Q: What is the target, and where is the site?

A: It is a bacterial polyketide cyclase/dehydrase. The site spans several strands, nearby loops and a helical stretch rich in charged residues. All structures and binding effects discussed here come from calculation, not experiment.

Q: The target sequence is: MHHIESMIRIYAPCEKVWQVLTDFESYPNWNPFIKSISGELKLGRKLQVKILPPNEKEMSFSPTIIRTLAGREIRWSGKFLIKGLFDGEHYFELEQIDEHTTLFVQGEYFSGLLVGLMSGILEKTKMGFQHMNRALKKTCES

The starting antibody Fv, numbered sequentially along each chain, is: VH: EVQLVESGGGLVQPGGSLRLSCAASGLTSRFYQISWVRQAPGKGLEWVSVFIGDIIENNADSVKGRFTISRDNSKNTLYLQMNSLRAEDTAVYYCARDDLLIIPVVWGQGTTVTVSS VL: DIQMTQSPSSLSASVGDRVTITCRASQSIDNDLNWYQQKPGKAPKLLIYANKYRESGVPSRFSGSGSGTDFTLTISSLQPEDFAIYYCQEALDIETLNTFGPGTKVDIK

In silico complex, binder last:
């Protein structure tokens, strides 16, 4: 199992960050990593997600929401190949630090038989998270 | 109340090693941040190392490969292992902590490291 | 690599004066700037974070302003206890190291 995580301080209330994070229709306007995302933000529902990792081609997948806590957390799980070969669990977490500061955390757990062979894509994926983090911060702070 | 106590400073020859300790009292979360910041005599502050929740570790280029952060959970203690010490590493070393990952708001009193032949 | 500069390197002022210290970053750091006060023989103390927000217990005479690359710490009415060295620090990325400015020494006449 491999785990990547990134985080950023956003000088905005948690409610503002959540509003931007959950406005899926606006993602193409600000998000350099998640180019599009659609679907119902509800436990057990599938989303349609398109990502663009740095120096890679766009990739599409349909993860299932496995946890959602309003203002706090979104978590989804999906597979890229046959289940058990390369699986991922992605999360967004928000922590209110003070009345005008939020810690935004996003990460992913990778598992399956092929995970050890794909270390390059894991590094590019973390870079993608970092690009998204900065864009989210800029959007929330404007 | 969070308190930080640094120890392990002293006089060491160039090429030697020291391990600094930062004993923390109080609760920790997975998002806590510990930083080591140093101040050479008559100089400004330099962030040396940062450590976030057992996952993220970064060191200044001037110490990269020579300094390592570690944690002993059984003692609530963070360590800065300093190897291959040089004269320019002479400084007061502070640990600083933030349980909410905003910025270091609690600083220890500092421990002095002197590297001379 | 973000370079931080401060000016002046030192200044002298009288009790009651308005004191202004500037800090400049080599690239935009938006509002991710902290100000610290350090008295002789003591650890630094956080005054201002995110350029504008005073830390709890910090007197209202301390304020921060600016954005992007140019920032200012203002002490509106200098008090005898404000004798110290003041440092700015960029805080752009919490996962990496954040550079301190070289410091500004404030002496009270």
């Amino acid at each position: 199992m491999h785990h990547i995580e990134s985080m950023i301080r956003i000088y905005a209330p948690c409610e503002k960050v959540w509003q931007v994070l959950t406005d899926f229709e606006s993602y193409p306007n600000w998000n350099p990593f998640i180019k599009s995302i659609s679907g119902e933000l509800k436990l057990g529902r599938k989303l349609q997600v398109k990502i663009l990792p740095p120096n890679e081609k766009e990739m599409s997948f349909s993860p299932t929401i496995i946890r959602t806590l309003a203002g706090r957390e979104i978590r989804w799980s999906g597979k890229f190949l046959i289940k058990g070969l390369f699986d991922g669990e992605h999360y967004f977490e928000l922590e209110q630090i003070d009345e005008h500061t939020t810690l935004f955390v996003q990460g992913e757990y990778f598992s399956g038989l092929l995970v050890g062979l794909m270390s390059g894509i894991l590094e590019k994926t973390k870079m993608g998270f970092q690009h998204m983090n900065r864009a989210l911060k800029k959007t929330c702070e404007s | 109340e969070v308190q930080l106590v640094e120890s392990g400073g002293g006089l060491v020859q160039p090429g030697g090693s020291l391990r600094l300790s930062c004993a923390a009292s109080g609760l920790t979360s997975r998002f806590y941040q510990i930083s080591w910041v140093r101040q050479a005599p008559g100089k400004g502050l330099e962030w040396v190392s940062v450590f976030i929740g057992d996952i993220i570790e970064n060191n200044a280029d001037s110490v990269k490969g020579r300094f390592t952060i570690s944690r002993d959970n059984s003692k609530n203690t963070l360590y800065l292992q300093m190897n291959s010490l040089r004269a320019e590493d002479t400084a007061v070393y502070y640990c600083a902590r933030d349980d909410l990952l905003i910025i270091p708001v609690v600083w220890g009193q500092g421990t002095t490291v002197t590297v001379s032949s | 690599d973000i370079q931080m500069t401060q000016s002046p390197s030192s200044l002298s002022a009288s009790v009651g004066d308005r004191v202004t210290i500037t800090c400049r970053a080599s690239q935009s750091i938006d509002n991710d700037l902290n100000w610290y006060q350090q008295k002789p023989g003591k650890a630094p103390k956080l005054l201002i974070y995110a350029n504008k927000y005073r830390e709890s217990g910090v007197p209202s005479r301390f304020s921060g302003s600016g954005s992007g690359t140019d920032f200012t710490l203002t002490i509106s009415s200098l008090q005898p206890e404000d004798f110290a060295i003041y440092y700015c620090q960029e805080a752009l990325d919490i996962e990496t190291l954040n550079t301190f400015g070289p410091g500004t020494k404030v002496d009270i006449k």

The first mutant combines VH Phe31→Trp and VL Glu95→Asp. Phe31 rests against target Glu95, Leu103 and Val105, while VL Glu95 bonds to target Lys126 and the Met7 backbone. What happens?

A: The pair is predicted to diminish binding, and no reliable pose emerges. Tryptophan may be too bulky, or aspartate too short.

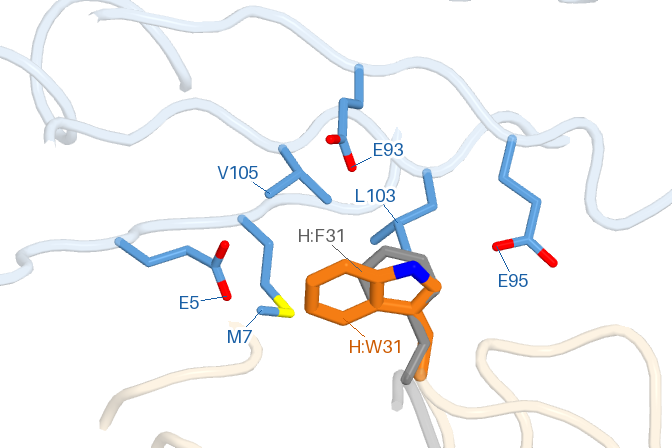
VH Phe31→Trp near target Glu95, Leu103 and Val105, with the old side chain gray, the new one orange and target residues blue. Only one of the repeated predictions is pictured each time, with dashes for its possible hydrogen bonds; some don't hold up in repeat predictions, and the text doesn't count them.

Q: What about VH Arg30→Lys with VL Tyr53→Phe? Arg30 forms salt bridges with target Glu5 and Glu93, and Tyr53 lies against target His100.

A: This mutant underperforms in silico, with its placement uncertain. Lysine keeps the charge but may not span both glutamates as arginine's broad tip does. Losing the tyrosine hydroxyl could also matter.

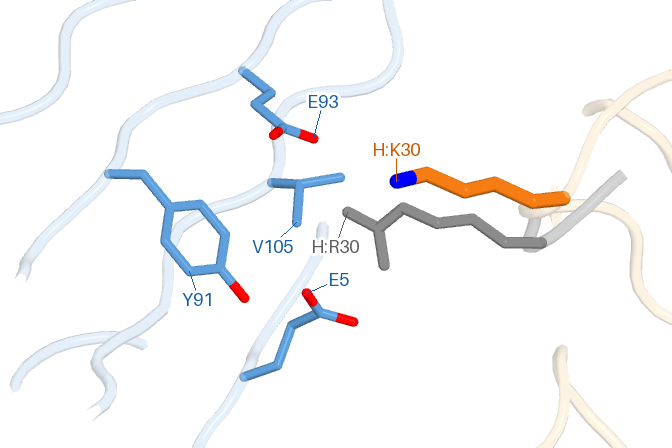
VH Arg30→Lys near target Glu5 and Glu93.

Q: Suppose that arginine changes by VH Arg30→Gly, alongside VL Tyr49→Phe. Tyr49, in the framework, hydrogen-bonds to target Asp98 and His100.

A: Affinity is expected to fall sharply, and the complex cannot be modelled with confidence. Both swaps remove polar bonding groups, so either could be responsible.

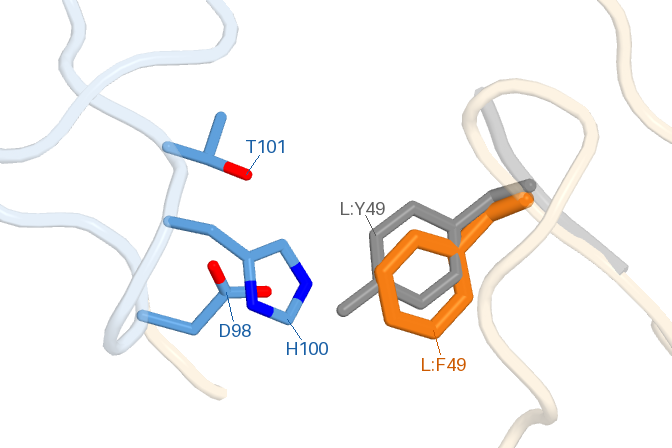
VL Tyr49→Phe near target Asp98 and His100, overlaid on the earlier design's pose.

Q: Next come VL Ile94→Leu and, again, VL Glu95→Asp. Ile94 sits against target Met7 and Arg9, and its neighbour bonds to Met7 and Lys126.

A: Together they are predicted to boost binding, and this becomes the working design. Leu94 adds target Ile8 and a backbone-to-backbone hydrogen bond with Met7. Asp95 keeps the glutamate's bonds, meets target Ser6 and hydrogen-bonds to Gln130. Elsewhere, VH Ile55 gains target His3, while VL Tyr49 loses Asp98. CDR-L3 probably fits the strand more closely. The first mutant's trouble may thus have been Trp31, unless Asp95 needs Leu94.

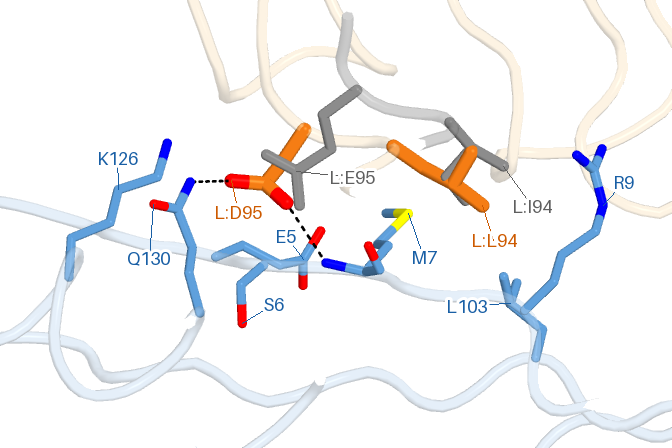
VL Ile94→Leu and Glu95→Asp near target Met7, Arg9, Lys126 and Gln130.

Q: How does VH Arg30→Tyr fare with VL Leu94→Met? The old residues hold the target's glutamate pair and Met7 to Arg9, respectively.

A: The calculation strongly disfavors it and finds no dependable pose. Tyrosine cannot form salt bridges, and flexible methionine may fit the strand less snugly.

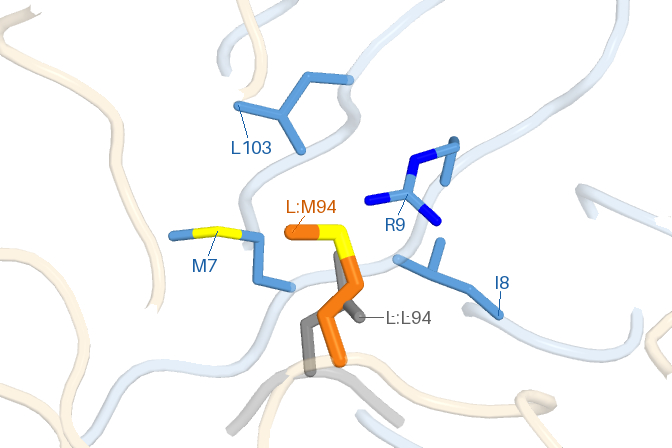
VL Leu94→Met near target Met7, Ile8 and Arg9.

Q: And VH Ile55→Phe with VH Ile103→Val? Ile55 contacts target His3, while Ile103 only grazes Arg9.

A: This one is predicted to bind more tightly, so both swaps stay. Phe55 still meets His3, Val103 has no lasting contact, and VH Leu100 loses a backbone bond to Arg9. An aromatic ring may suit histidine better, though the contacts show no clear gain.

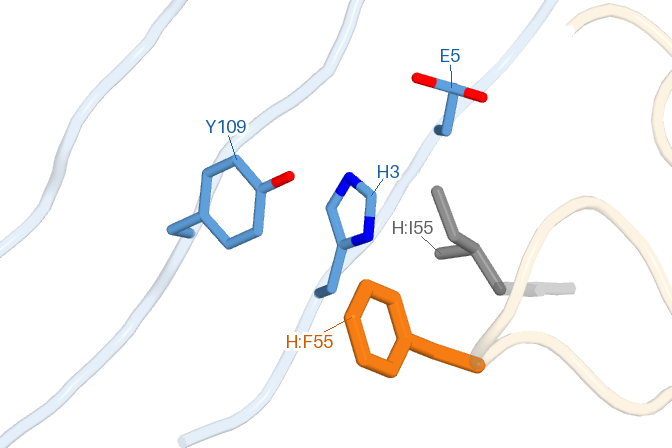
VH Ile55→Phe near target His3 and Glu5.

Q: Now take VH Ile56→Phe, VH Asp98→Glu, VL Leu92→Phe and VL Asp93→Ser. Ile56 touches target Glu5, and Asp98 brushes Arg9. Leu92 lies against target Arg134 and Lys137, while Asp93 contacts Gln130 and pairs with Arg134.

A: The set badly underperforms in silico, with no trustworthy pose. Serine gives up a salt bridge and Phe92 may crowd the helix, but the swaps cannot be judged separately.

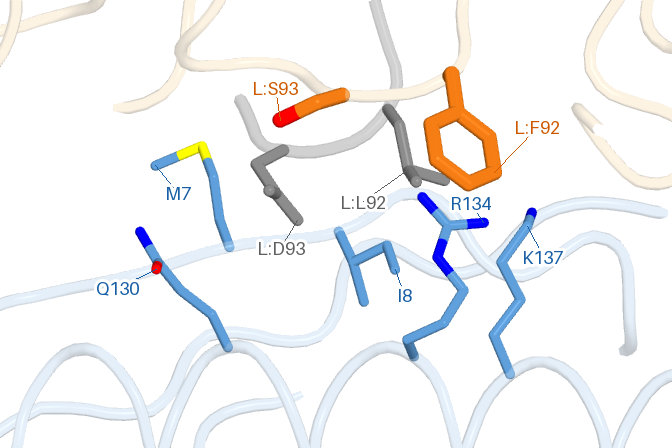
VL Leu92→Phe and Asp93→Ser near target Gln130, Arg134 and Lys137.

Q: What of VH Leu101→Ile with VL Leu94→Phe? Leu101 meets target Leu103, and Leu94 lines Met7 to Arg9.

A: Binding is predicted to be much weaker, and the placement is unresolved. Both swaps stay hydrophobic, which suggests that shape matters at one or both positions.

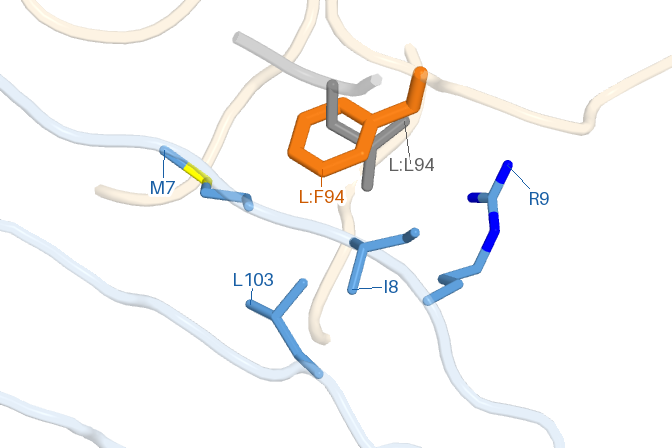
VL Leu94→Phe near target Met7, Ile8 and Arg9.

Q: Another mutant carries VH Asn58→Leu, VL Ala50→Leu, VL Leu92→Ala and VL Asp93→Gly. Asn58 skims target Lys126, Ala50 touches Tyr11, and the last two hold the helix around Arg134.

A: These are expected to reduce affinity greatly, leaving no credible pose. Stripping the side chains that face the helix is a plausible cause, though the new leucines may contribute.

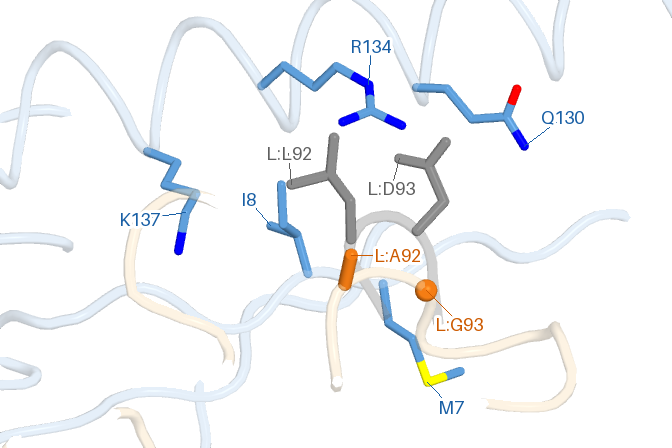
VL Leu92→Ala and Asp93→Gly near target Gln130, Arg134 and Lys137.

Q: What if VH Ile56→Phe accompanies VL Asp30→Glu? Ile56 touches target Glu5, and Asp30 pairs with Lys137 but sits near the like-charged Glu141.

A: The calculation disfavors this pair. Phe56 only grazes target His3 to Glu5, and Glu30 trades its salt bridge for a faint contact with Lys138. VL Gln27 also loses its bond to Arg134, and VL Asp32 its packing against Tyr11. The longer acid may unsettle CDR-L1.

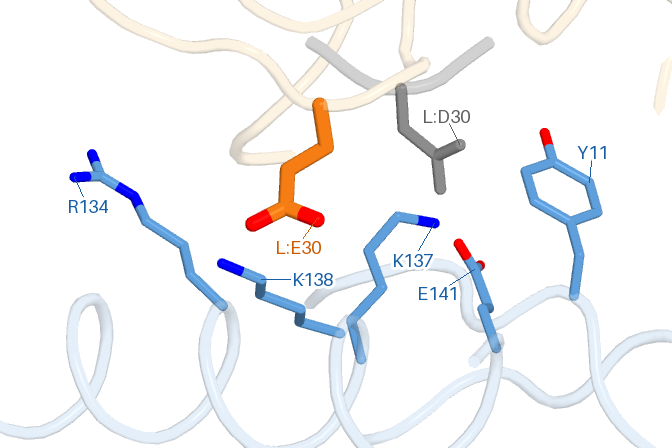
VL Asp30→Glu near target Lys137, Lys138 and Glu141.

Q: Consider VL Ala50→Tyr with VL Asp95→Ser. Ala50 meets target Tyr11, while Asp95 bonds to Met7, Lys126 and Gln130.

A: Predicted binding is diminished. Tyr50 keeps Tyr11 and adds a hydrogen bond to Glu141, but Ser95 merely brushes Gln130. VH gains some packing, while VL Asp30 loses Lys137. Giving up the aspartate's bonds probably outweighs the gains.

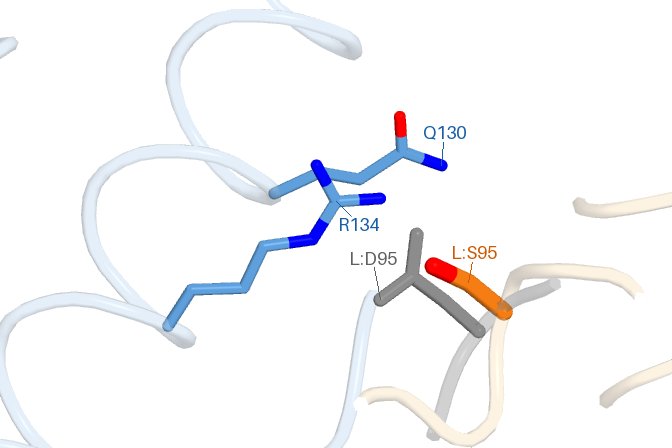
VL Asp95→Ser near target Gln130 and Arg134, with the old binder overlaid on the new pose.

Q: And VL Asp32→Arg with VL Leu92→Pro? Asp32 bonds to target Tyr11 and Lys137, and Leu92 rests on Arg134 and Lys137.

A: The mutant is heavily disfavored by the calculation, with no settled pose. Arginine brings positive charge toward Lys137, and proline may distort CDR-L3.

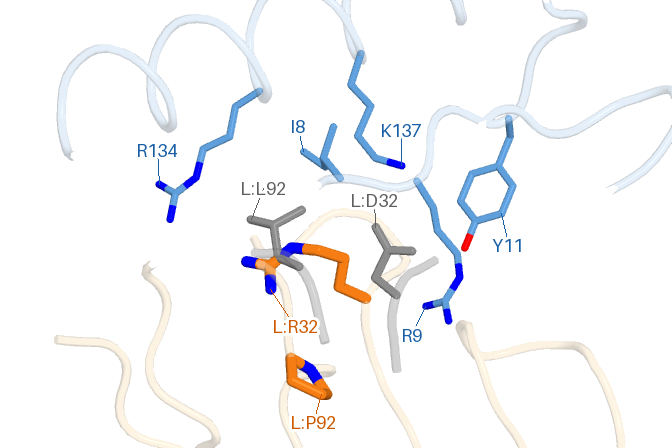
VL Asp32→Arg and Leu92→Pro near target Tyr11, Arg134 and Lys137, overlaid on the earlier design's pose.

Q: What about VH Ile102→Lys with VL Asn98→Tyr? Neither old residue has a steady target contact in the working design.

A: The pair outperforms in silico and is kept. Lys102 just grazes target Arg9, and Tyr98 makes no lasting contact, so the interface does not explain the gain.

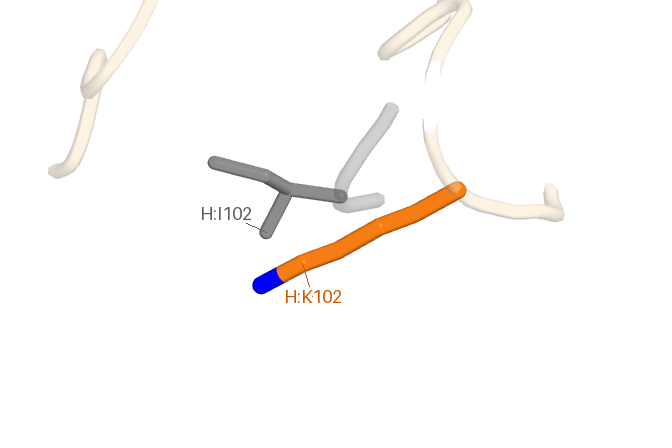
VH Ile102→Lys, with no target residue close enough to draw.

Q: Then come VH Asn58→Lys and VL Ala91→Asp. Asn58 skims target Lys126, and Ala91 now has no stable contact.

A: They are expected to enhance affinity, and both join the working design. Asp91 forms a salt bridge with target Arg9, while Lys58 holds nothing steadily. The new charge pair is the likelier reason, although it is not isolated.

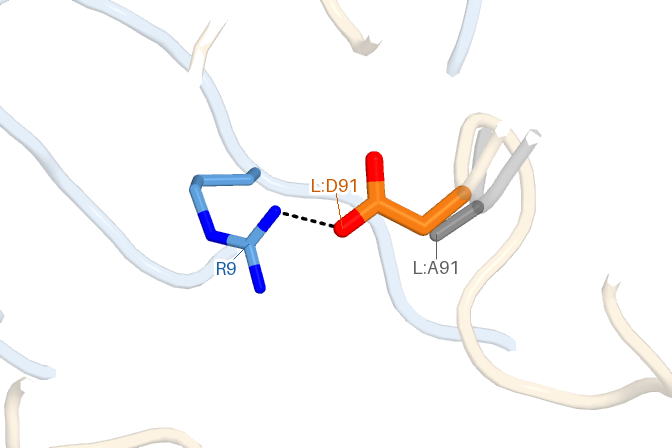
VL Ala91→Asp beside target Arg9.

Q: How about VH Gly53→Lys with VL Asp30→Gly? Gly53 makes no regular contact, and Asp30 still pairs with target Lys137 near Glu141.

A: Predicted binding is essentially unchanged, so neither is kept. Lys53 touches target Met7 and pairs with Glu5, but VH Arg30 loses Glu5 and VH Phe31 loses Val105. Gly30 sheds both an attraction and a repulsion. These trades may cancel.

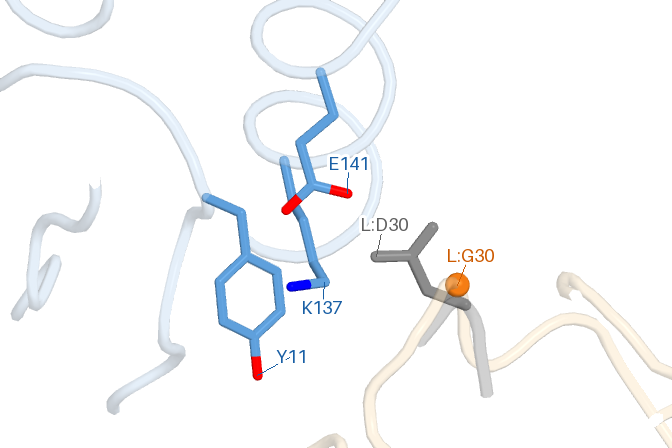
VL Asp30→Gly near target Lys137 and Glu141.

Q: What happens with VH Gln33→Arg, VL Gln27→Trp, VL Asp30→Gly and VL Asp32→Ser? Gln33 has no steady contact, Gln27 brushes target Arg134, both aspartates pair with Lys137, and Asp32 also bonds to Tyr11.

A: This mutant is predicted to bind more tightly, and all its swaps are kept. Ser32 hydrogen-bonds to Lys137, Gly30 and Trp27 touch the helix only lightly, and Arg33 makes no lasting contact. VL Asn31 gains target Tyr11, while VH Leu100 gains Leu103 and recovers its backbone bond to Arg9. Less negative charge near Glu141 may help, but no single swap can take the credit.

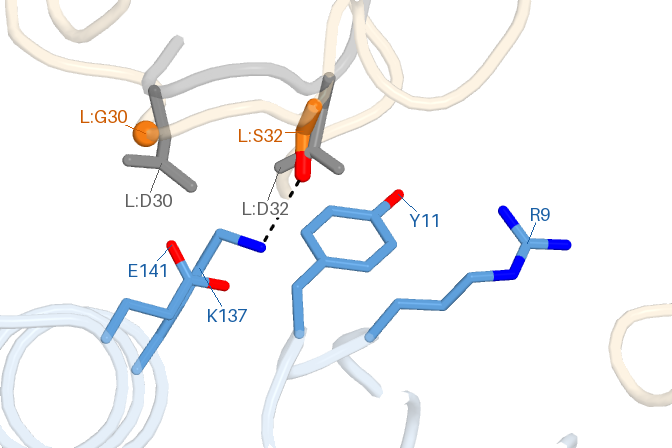
VL Asp30→Gly and Asp32→Ser near target Tyr11, Lys137 and Glu141.

Q: Which design is best overall?

A: That last mutant, which has a confidently modelled interface and is predicted to bind far more tightly than the start. Its sequence is: VH: EVQLVESGGGLVQPGGSLRLSCAASGLTSRFYRISWVRQAPGKGLEWVSVFIGDFIEKNADSVKGRFTISRDNSKNTLYLQMNSLRAEDTAVYYCARDDLLKVPVVWGQGTTVTVSS VL: DIQMTQSPSSLSASVGDRVTITCRASWSIGNSLNWYQQKPGKAPKLLIYANKYRESGVPSRFSGSGSGTDFTLTISSLQPEDFAIYYCQEDLDLDTLYTFGPGTKVDIK

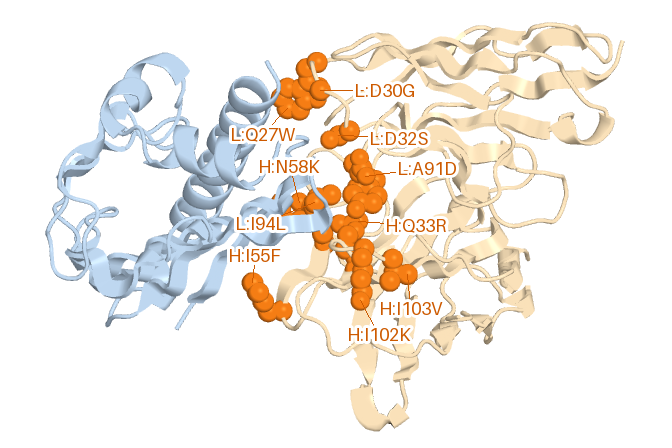
The final complex, with the target pale blue, the binder pale orange and side chains that differ from the start as orange spheres.

Q: What does this target want from a binder?

A: The predictions favor a close-fitting CDR-L3. VL Leu94 follows target Met7 to Arg9, Leu92 rests against the helix, and aspartates at VL 91, 93 and 95 pair with Arg9, Arg134 and Lys126, respectively. In VH, they favor Arg30 for target Glu5 and Glu93, Phe55 against His3, and hydrophobic Phe31, Leu100 and Leu101 around Leu103. Small neutral residues at VL 30 and 32 appear to suit the mixed charges of Lys137 and Glu141.

The calculations disfavor mutants that replace VH Arg30, put methionine or phenylalanine at VL 94, alter VL Leu92, or remove the acids at VL 93 or 95. Every swap comes with at least one other, so these preferences for single positions remain inferences.